# Exploring a minibinder for RraA, swap by swap

The target is RraA from Sphingomonas adhaesiva, a regulator of ribonuclease E activity. Its binding site consists mostly of loops, with a few strand residues, and mixes hydrophobic side chains with polar and acidic ones.

Target sequence: MSVPESIATSTADLFDADPSGVAVCALPFIDYGGRARFRGPCSTLVASDDPSAIAQAVSEPGEGRVLVIDGLAVADCACLGDMLGRRAVDNGWAGVVVAGLVRDSAALAALPLGVRALGTTARRPFGRDGGAARDVSVNLGGVTFEPGLTVVADEDAVIALRRSETDRCRP

The starting binder, 75 residues long, meets this site with a helix, three strands and a loop.

Starting binder: MEDLDPEKYDFEEETVRLRISKDGTFDPDDLSDLIARLLAARKKGYKHLKSDLTLVEKSPDSTTLEVIFYFYRPK

The two are predicted to dock like this:
């Protein structure tokens, strides 16, 4: 079933409408979620060597946001699996975009959640050093993701919408 | 007010290449090298601050990413 002509604007159409206002993330993301199309204000996380920060982030009210994760410091372990994916859904997150790996991909594909990641692994993290940073800039694929920017993902791309001079953010 | 004062902190960066096959598998040698560099930095007292991740080469069978890790520690 599809939503006719009232569906959300595609990443390609957003780019054509305002090329200078769209930042296209040039990373080889794979779609692991049950929603190929998703969007929302981004929330950012540098996971560093503290994978518990991902669990903490998805446990917060998502409010339709997309969680954008720099997971490279835990690159040998999954940043997201079926338990945290279900938690993200239950808390109202629209999606997760992670520079890193996921697991339980069959279960993630059954969730009403957007998931973009670079690949899969069976490993889960056991680290505990702490050092994760929330709501900082995350630099992926030539895009600087800032908290509150609108992230849009579909079959073609992950993009961020740049702030305009008329687009005011909370202080 | 500044987050990290360079008079109070040492900074380091490490650049690694990471090949990813078209099915999403990280090259095992590249991954092992990346992890070894993270562990070496931790042994010197550095903490991970952030990364910068860019695509530097794409072929039909794989994609090569460049990861720049930024680290900090108290002087």
């Amino acid at each position: 079933m599809s939503v006719p002509e009232s569906i959300a604007t595609s990443t390609a159409d957003l780019f054509d409408a305002d090329p200078s206002g769209v930042a296209v993330c040039a990373l080889p993301f794979i779609d692991y979620g049950g929603r190929a199309r998703f969007r929302g204000p981004c929330s950012t996380l540098v996971a560093s060597d503290d994978p518990s920060a991902i669990a903490q982030a998805v446990s917060e009210p998502g409010e339709g946001r997309v969680l954008v994760i720099d997971g490279l410091a835990v690159a040998d372990c999954a940043c997201l699996g079926d338990m945290l994916g279900r938690r993200a859904v239950d808390n109202g997150w629209a999606g997760v975009v992670v520079a890193g790996l996921v697991r339980d991909s069959a279960a993630l594909a059954a969730l009403p959640l957007g998931v973009r990641a670079l690949g899969t692994t069976a490993r889960r993290p056991f680290g505990r050093d702490g050092g994760a940073a929330r709501d900082v800039s995350v630099n992926l694929g030539g895009v600087t993701f800032e908290p509150g920017l609108t992230v849009v993902a579909d079959e073609d791309a992950v993009i961020a919408l740049r702030r305009s001079e008329t687009d005011r953010c909370r202080p | 007010m500044e987050d990290l004062d360079p008079e109070k902190y040492d900074f380091e960066e490490e650049t690694v290449r990471l090949r990813i096959s078209k099915d999403g598998t990280f090259d095992p040698d590249d991954l092992s090298d990346l992890i070894a560099r993270l562990l070496a930095a931790r042994k010197k007292g550095y903490k991970h601050l952030k990364s910068d991740l860019t695509l530097v080469e794409k072929s039909p069978d794989s994609t090569t990413l460049e990861v720049i890790f930024y680290f900090y520690r108290p002087k």

All structures and binding effects here come from a prediction model, not from laboratory tests. Each candidate swaps binder residues in the reference, the best design so far, and is compared with it.

## L53V

Q: L53, on the binder's second strand, rests against target L27, L72 and L140, and forms backbone hydrogen bonds with target N139 and G141. What's the likely effect of L53V?

A: Likely a gain in binding, and this candidate becomes the reference. Valine keeps the same contacts, so they don't explain the gain. Its beta-branched shape suits strands and may steady the backbone pairing.

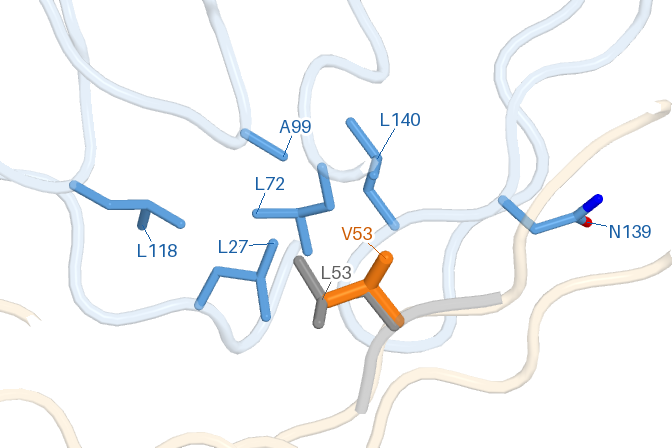
L53V near target L27, L72, N139 and L140, with the old side chain gray, the new one orange and target residues blue. In every panel, a dashed line is a polar contact in that particular model; a bond that most other predictions lack is treated as absent in the text.

## H48Y

Q: H48, on the same strand, hydrogen-bonds to target S48, including through the backbone, and leans on target S48 and A73. In the model, does H48Y tighten or loosen the complex?

A: It loosens the modelled complex. Tyrosine touches target V46 and A73 and hydrogen-bonds to D70, but the S48 bonds vanish and binder F69 leaves target A73. The new contacts seem a poor trade.

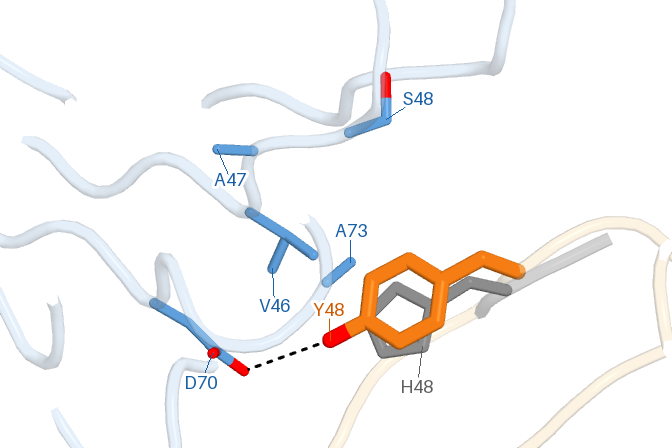
H48Y among target V46, S48, D70 and A73.

## D52G+L65K

Q: D52, on the second strand, lies against target N139, and L65, on the third, against target L27 and P28. Is D52G+L65K positive, negative or null for affinity?

A: Strongly negative, most likely. The model can no longer place the binder reliably. Glycine may loosen the strand, and lysine brings charge to a hydrophobic patch, but their effects can't be separated.

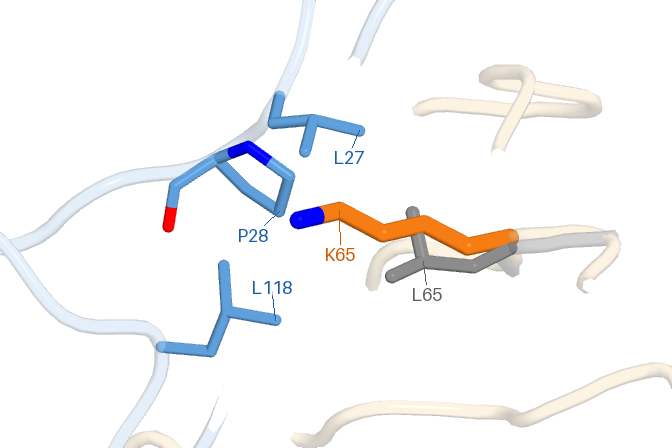
L65K, overlaid on the earlier design's pose, beside target L27, P28 and L118.

## V56I

Q: V56, on the second strand, has no lasting contact with the target. Would V56I be preferred over the reference?

A: No; neither is predicted to bind appreciably better. Isoleucine also stays clear of the target, so its extra carbon presumably adds nothing there.

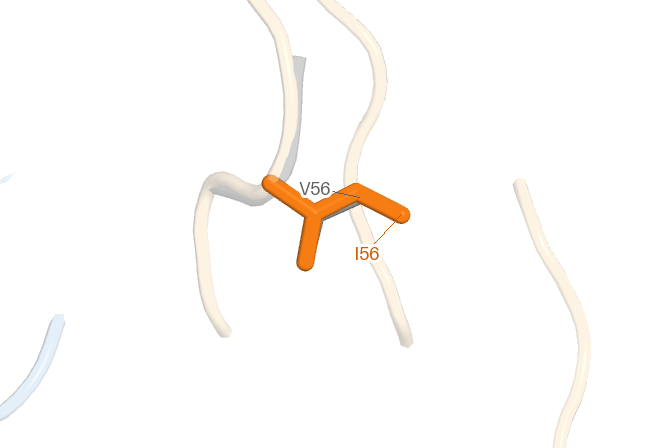
V56I, with no target residue near enough to draw.

## L34M

Q: L34, on the binder's helix, only grazes target L72 and A75. Would the binder bind better or worse after L34M?

A: Neither; predicted binding is similar. Methionine skims the same residues, and this marginal spot seems to accept either hydrophobic side chain.

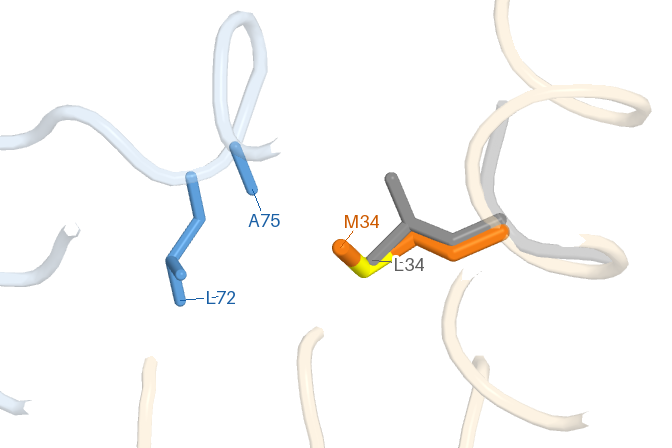
L34M next to target L72 and A75.

## L31Q

Q: L31, also on the helix, sits against target A75 and D76. What's the likely effect of L31Q?

A: Likely no real change in binding, so the reference keeps leucine. Glutamine gives up the packing and hydrogen-bonds to the backbone of target A75, apparently an even exchange.

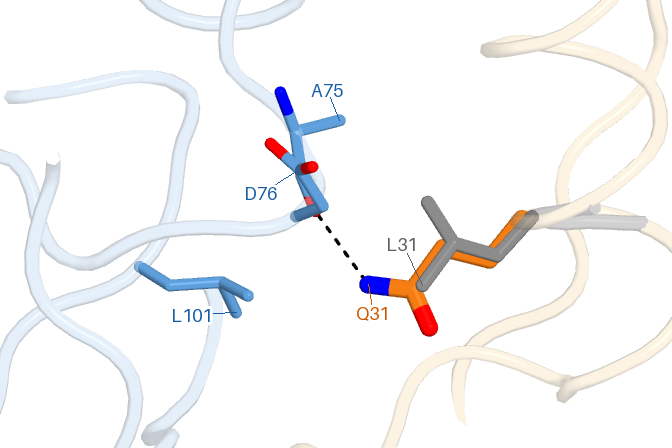
L31Q near target A75, D76 and L101.

## H48I

Q: H48 hydrogen-bonds to target S48 and touches target A73. Does H48I tighten or loosen the modelled complex?

A: It loosens the complex in the model. Isoleucine retains only the A73 contact. Binder S51 also loses its backbone hydrogen bond to target D70, and binder L65 parts from target P28. Losing the S48 bonds may unsettle how the whole sheet sits.

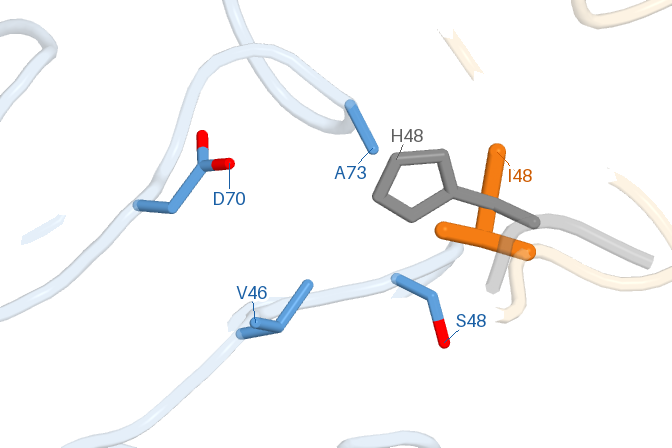
H48I among target V46, S48, D70 and A73.

## S51H+T54N

Q: On the second strand, S51 hydrogen-bonds to target D70, including through the backbone, while T54 brushes target L27 and G142. How would you rate S51H+T54N for affinity?

A: Strongly negative, most likely. No dependable binding arrangement emerges. Histidine may be too bulky for serine's place, and asparagine favors strands less than threonine does, but either swap or both could be responsible.

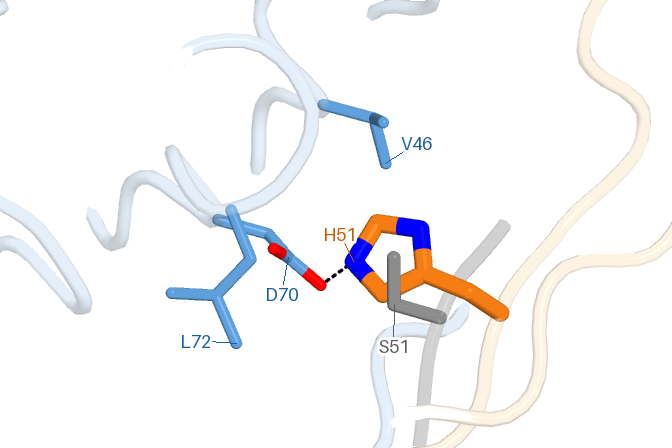
S51H beside target V46, D70 and L72.

## D3G+L31Q

Q: D3, in the binder's opening loop, makes no persistent target contact, and L31 rests on target A75 and D76. Would D3G+L31Q be preferred over the reference?

A: Yes, it is predicted to bind better, and both swaps join L53V in the new reference. Q31 again hydrogen-bonds to the backbone of target A75, while G3 stays away from the target. Since L31Q alone made little difference, the gain seems to need D3G, alone or in combination. The contacts don't reveal why.

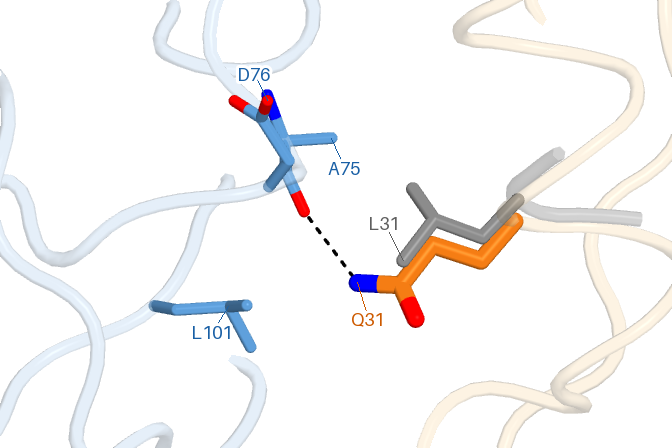
L31Q near target A75, D76 and L101.

## S51N

Q: S51 holds target D70 through hydrogen bonds, with backbone involved. Would binding be better or worse after S51N?

A: Worse, the model suggests. Asparagine still hydrogen-bonds to D70 and presses against it, but the backbone bond is lost, as is the one between binder H48 and target S48. The larger side chain may nudge the strand away.

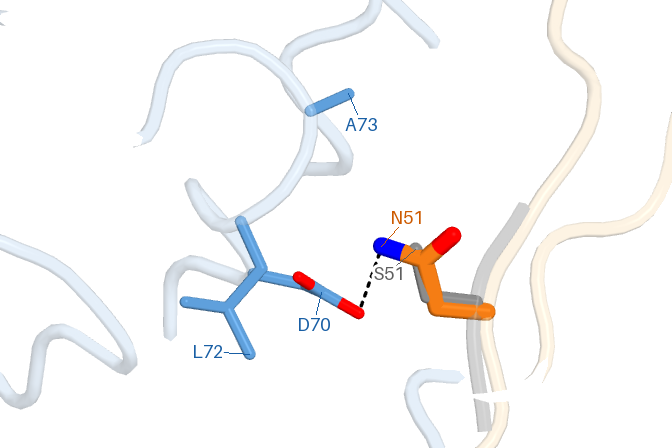
S51N beside target D70, L72 and A73.

## L49K

Q: L49, on the second strand, makes only glancing contact with target V46. What's the likely effect of L49K?

A: Likely no real change in binding, and the reference stands. Lysine lightly brushes target V46 and S48, probably too far from the heart of the interface for its charge to matter.

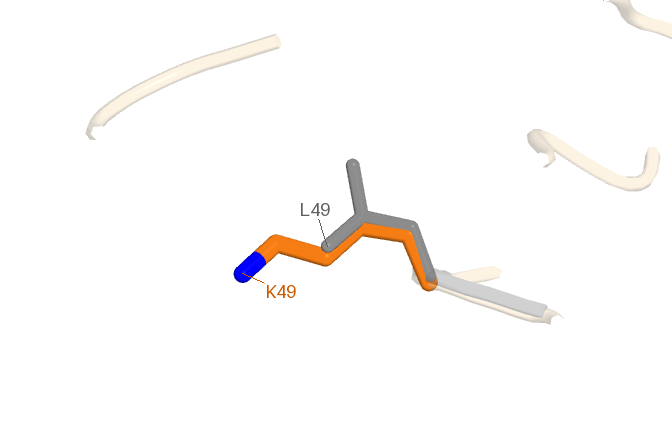
L49K, with no target residue close enough to show.

## M1N+H48Y

Q: M1, at the binder's tip, has no regular target contact, while H48 bonds to target S48 and touches target A73. Does M1N+H48Y tighten or loosen the modelled complex?

A: It loosens the predicted complex greatly. N1 remains off the target. Y48 touches target V46, S48 and A73 and hydrogen-bonds to D70 instead of S48. Binder L34 settles against target A75, while binder F69 leaves target A73. The missing S48 bonds probably contribute, but the contacts don't explain why the drop exceeds that of H48Y on the earlier reference.

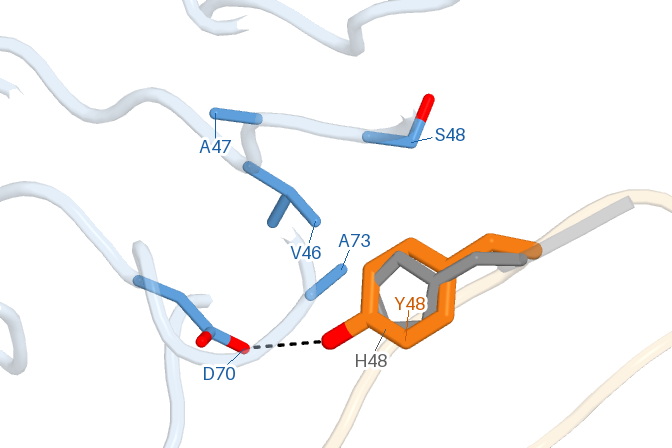
H48Y surrounded by target V46, A47, S48, D70 and A73.

## H48E

Q: H48 is hydrogen-bonded to target S48 and nestles against target A73. Is H48E positive, negative or null for affinity?

A: Strongly negative, most likely. The model finds no convincing placement for the binder. Glutamate would bring negative charge near target D49 and D70, so repulsion may compound the loss of histidine's bonding.

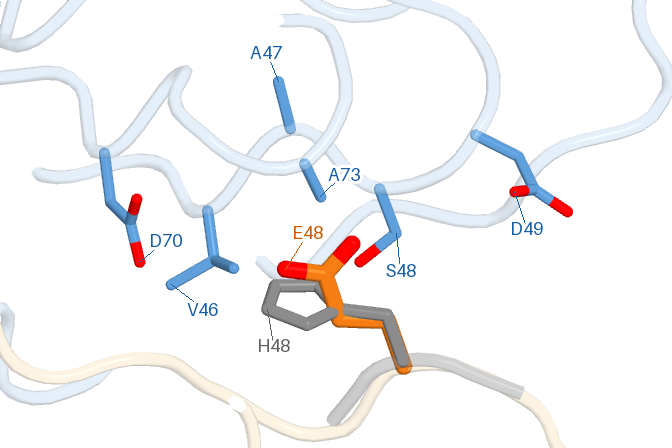
H48E, overlaid on the earlier design's pose, near target S48, D49, D70 and A73.

## L65M

Q: L65, on the third strand, covers target L27 and P28. Would L65M be preferred over the reference?

A: No, the reference is predicted to bind better. Methionine keeps both contacts and also reaches target L118, so the contacts don't account for the loss. Perhaps the flexible chain fits less snugly than branched leucine.

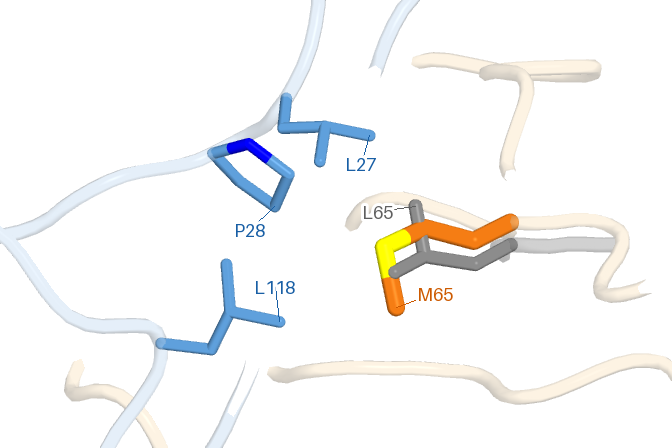
L65M beside target L27, P28 and L118.

## L38V+H48Y

Q: L38, on the helix, touches target A73, as does H48, which also bonds to target S48. Would binding be better or worse after L38V+H48Y?

A: Worse, according to the model. V38 still meets target A73. Y48 contacts target V46 and A73 and again trades the S48 bonds for one to D70. That trade may be enough to explain the loss, but L38V's own effect is unknown.

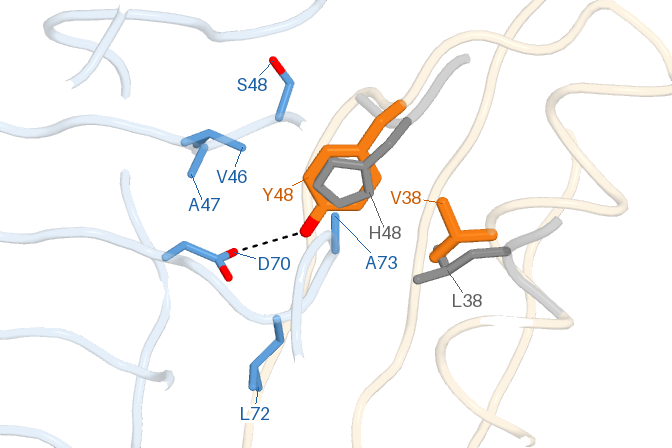
L38V+H48Y near target V46, S48, D70, L72 and A73.

## What this target wants

The best design carries D3G+L31Q+L53V. It is predicted to bind better than the starting binder, and the model is confident of its interface.

Final binder: MEGLDPEKYDFEEETVRLRISKDGTFDPDDQSDLIARLLAARKKGYKHLKSDVTLVEKSPDSTTLEVIFYFYRPK

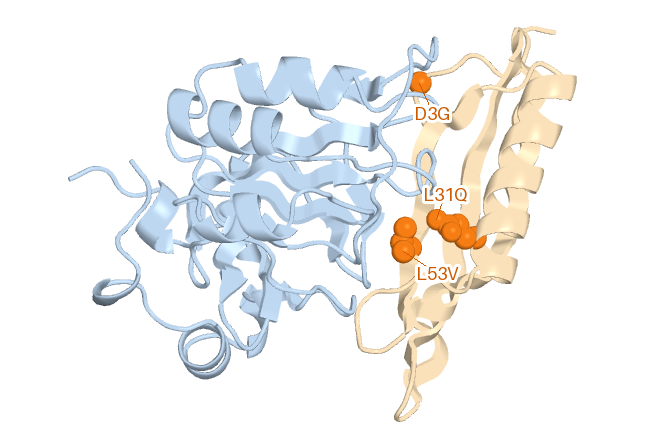
The final complex, with the target pale blue, the binder pale orange and the changed side chains as orange spheres.

The predictions favor a binder whose second strand is hydrogen-bonded closely to the target. They prefer histidine at 48 for target S48, a small serine at 51 for target D70, and valine at 53, pairing its backbone with target N139 and G141 while touching L27, L72 and L140.

Hydrophobic side chains surround this strand. Binder L65 covers target L27 and P28, binder V67 and F69 meet target L72, and binder I20 and F26 meet target L118. On the helix, L38 touches target A73, I35 rests on target A75 and D76, and R42 forms a salt bridge with target D49. Of these, only 65 was varied alone. Glutamine at 31 is favored together with glycine at 3, while 34, 49 and 56 tolerate the swaps tried.

The predictions argue against tyrosine, isoleucine and especially glutamate at 48, asparagine at 51, methionine at 65, and the pairs D52G+L65K and S51H+T54N. Keeping the strand's hydrogen bonds appears to matter more than reaching additional target residues.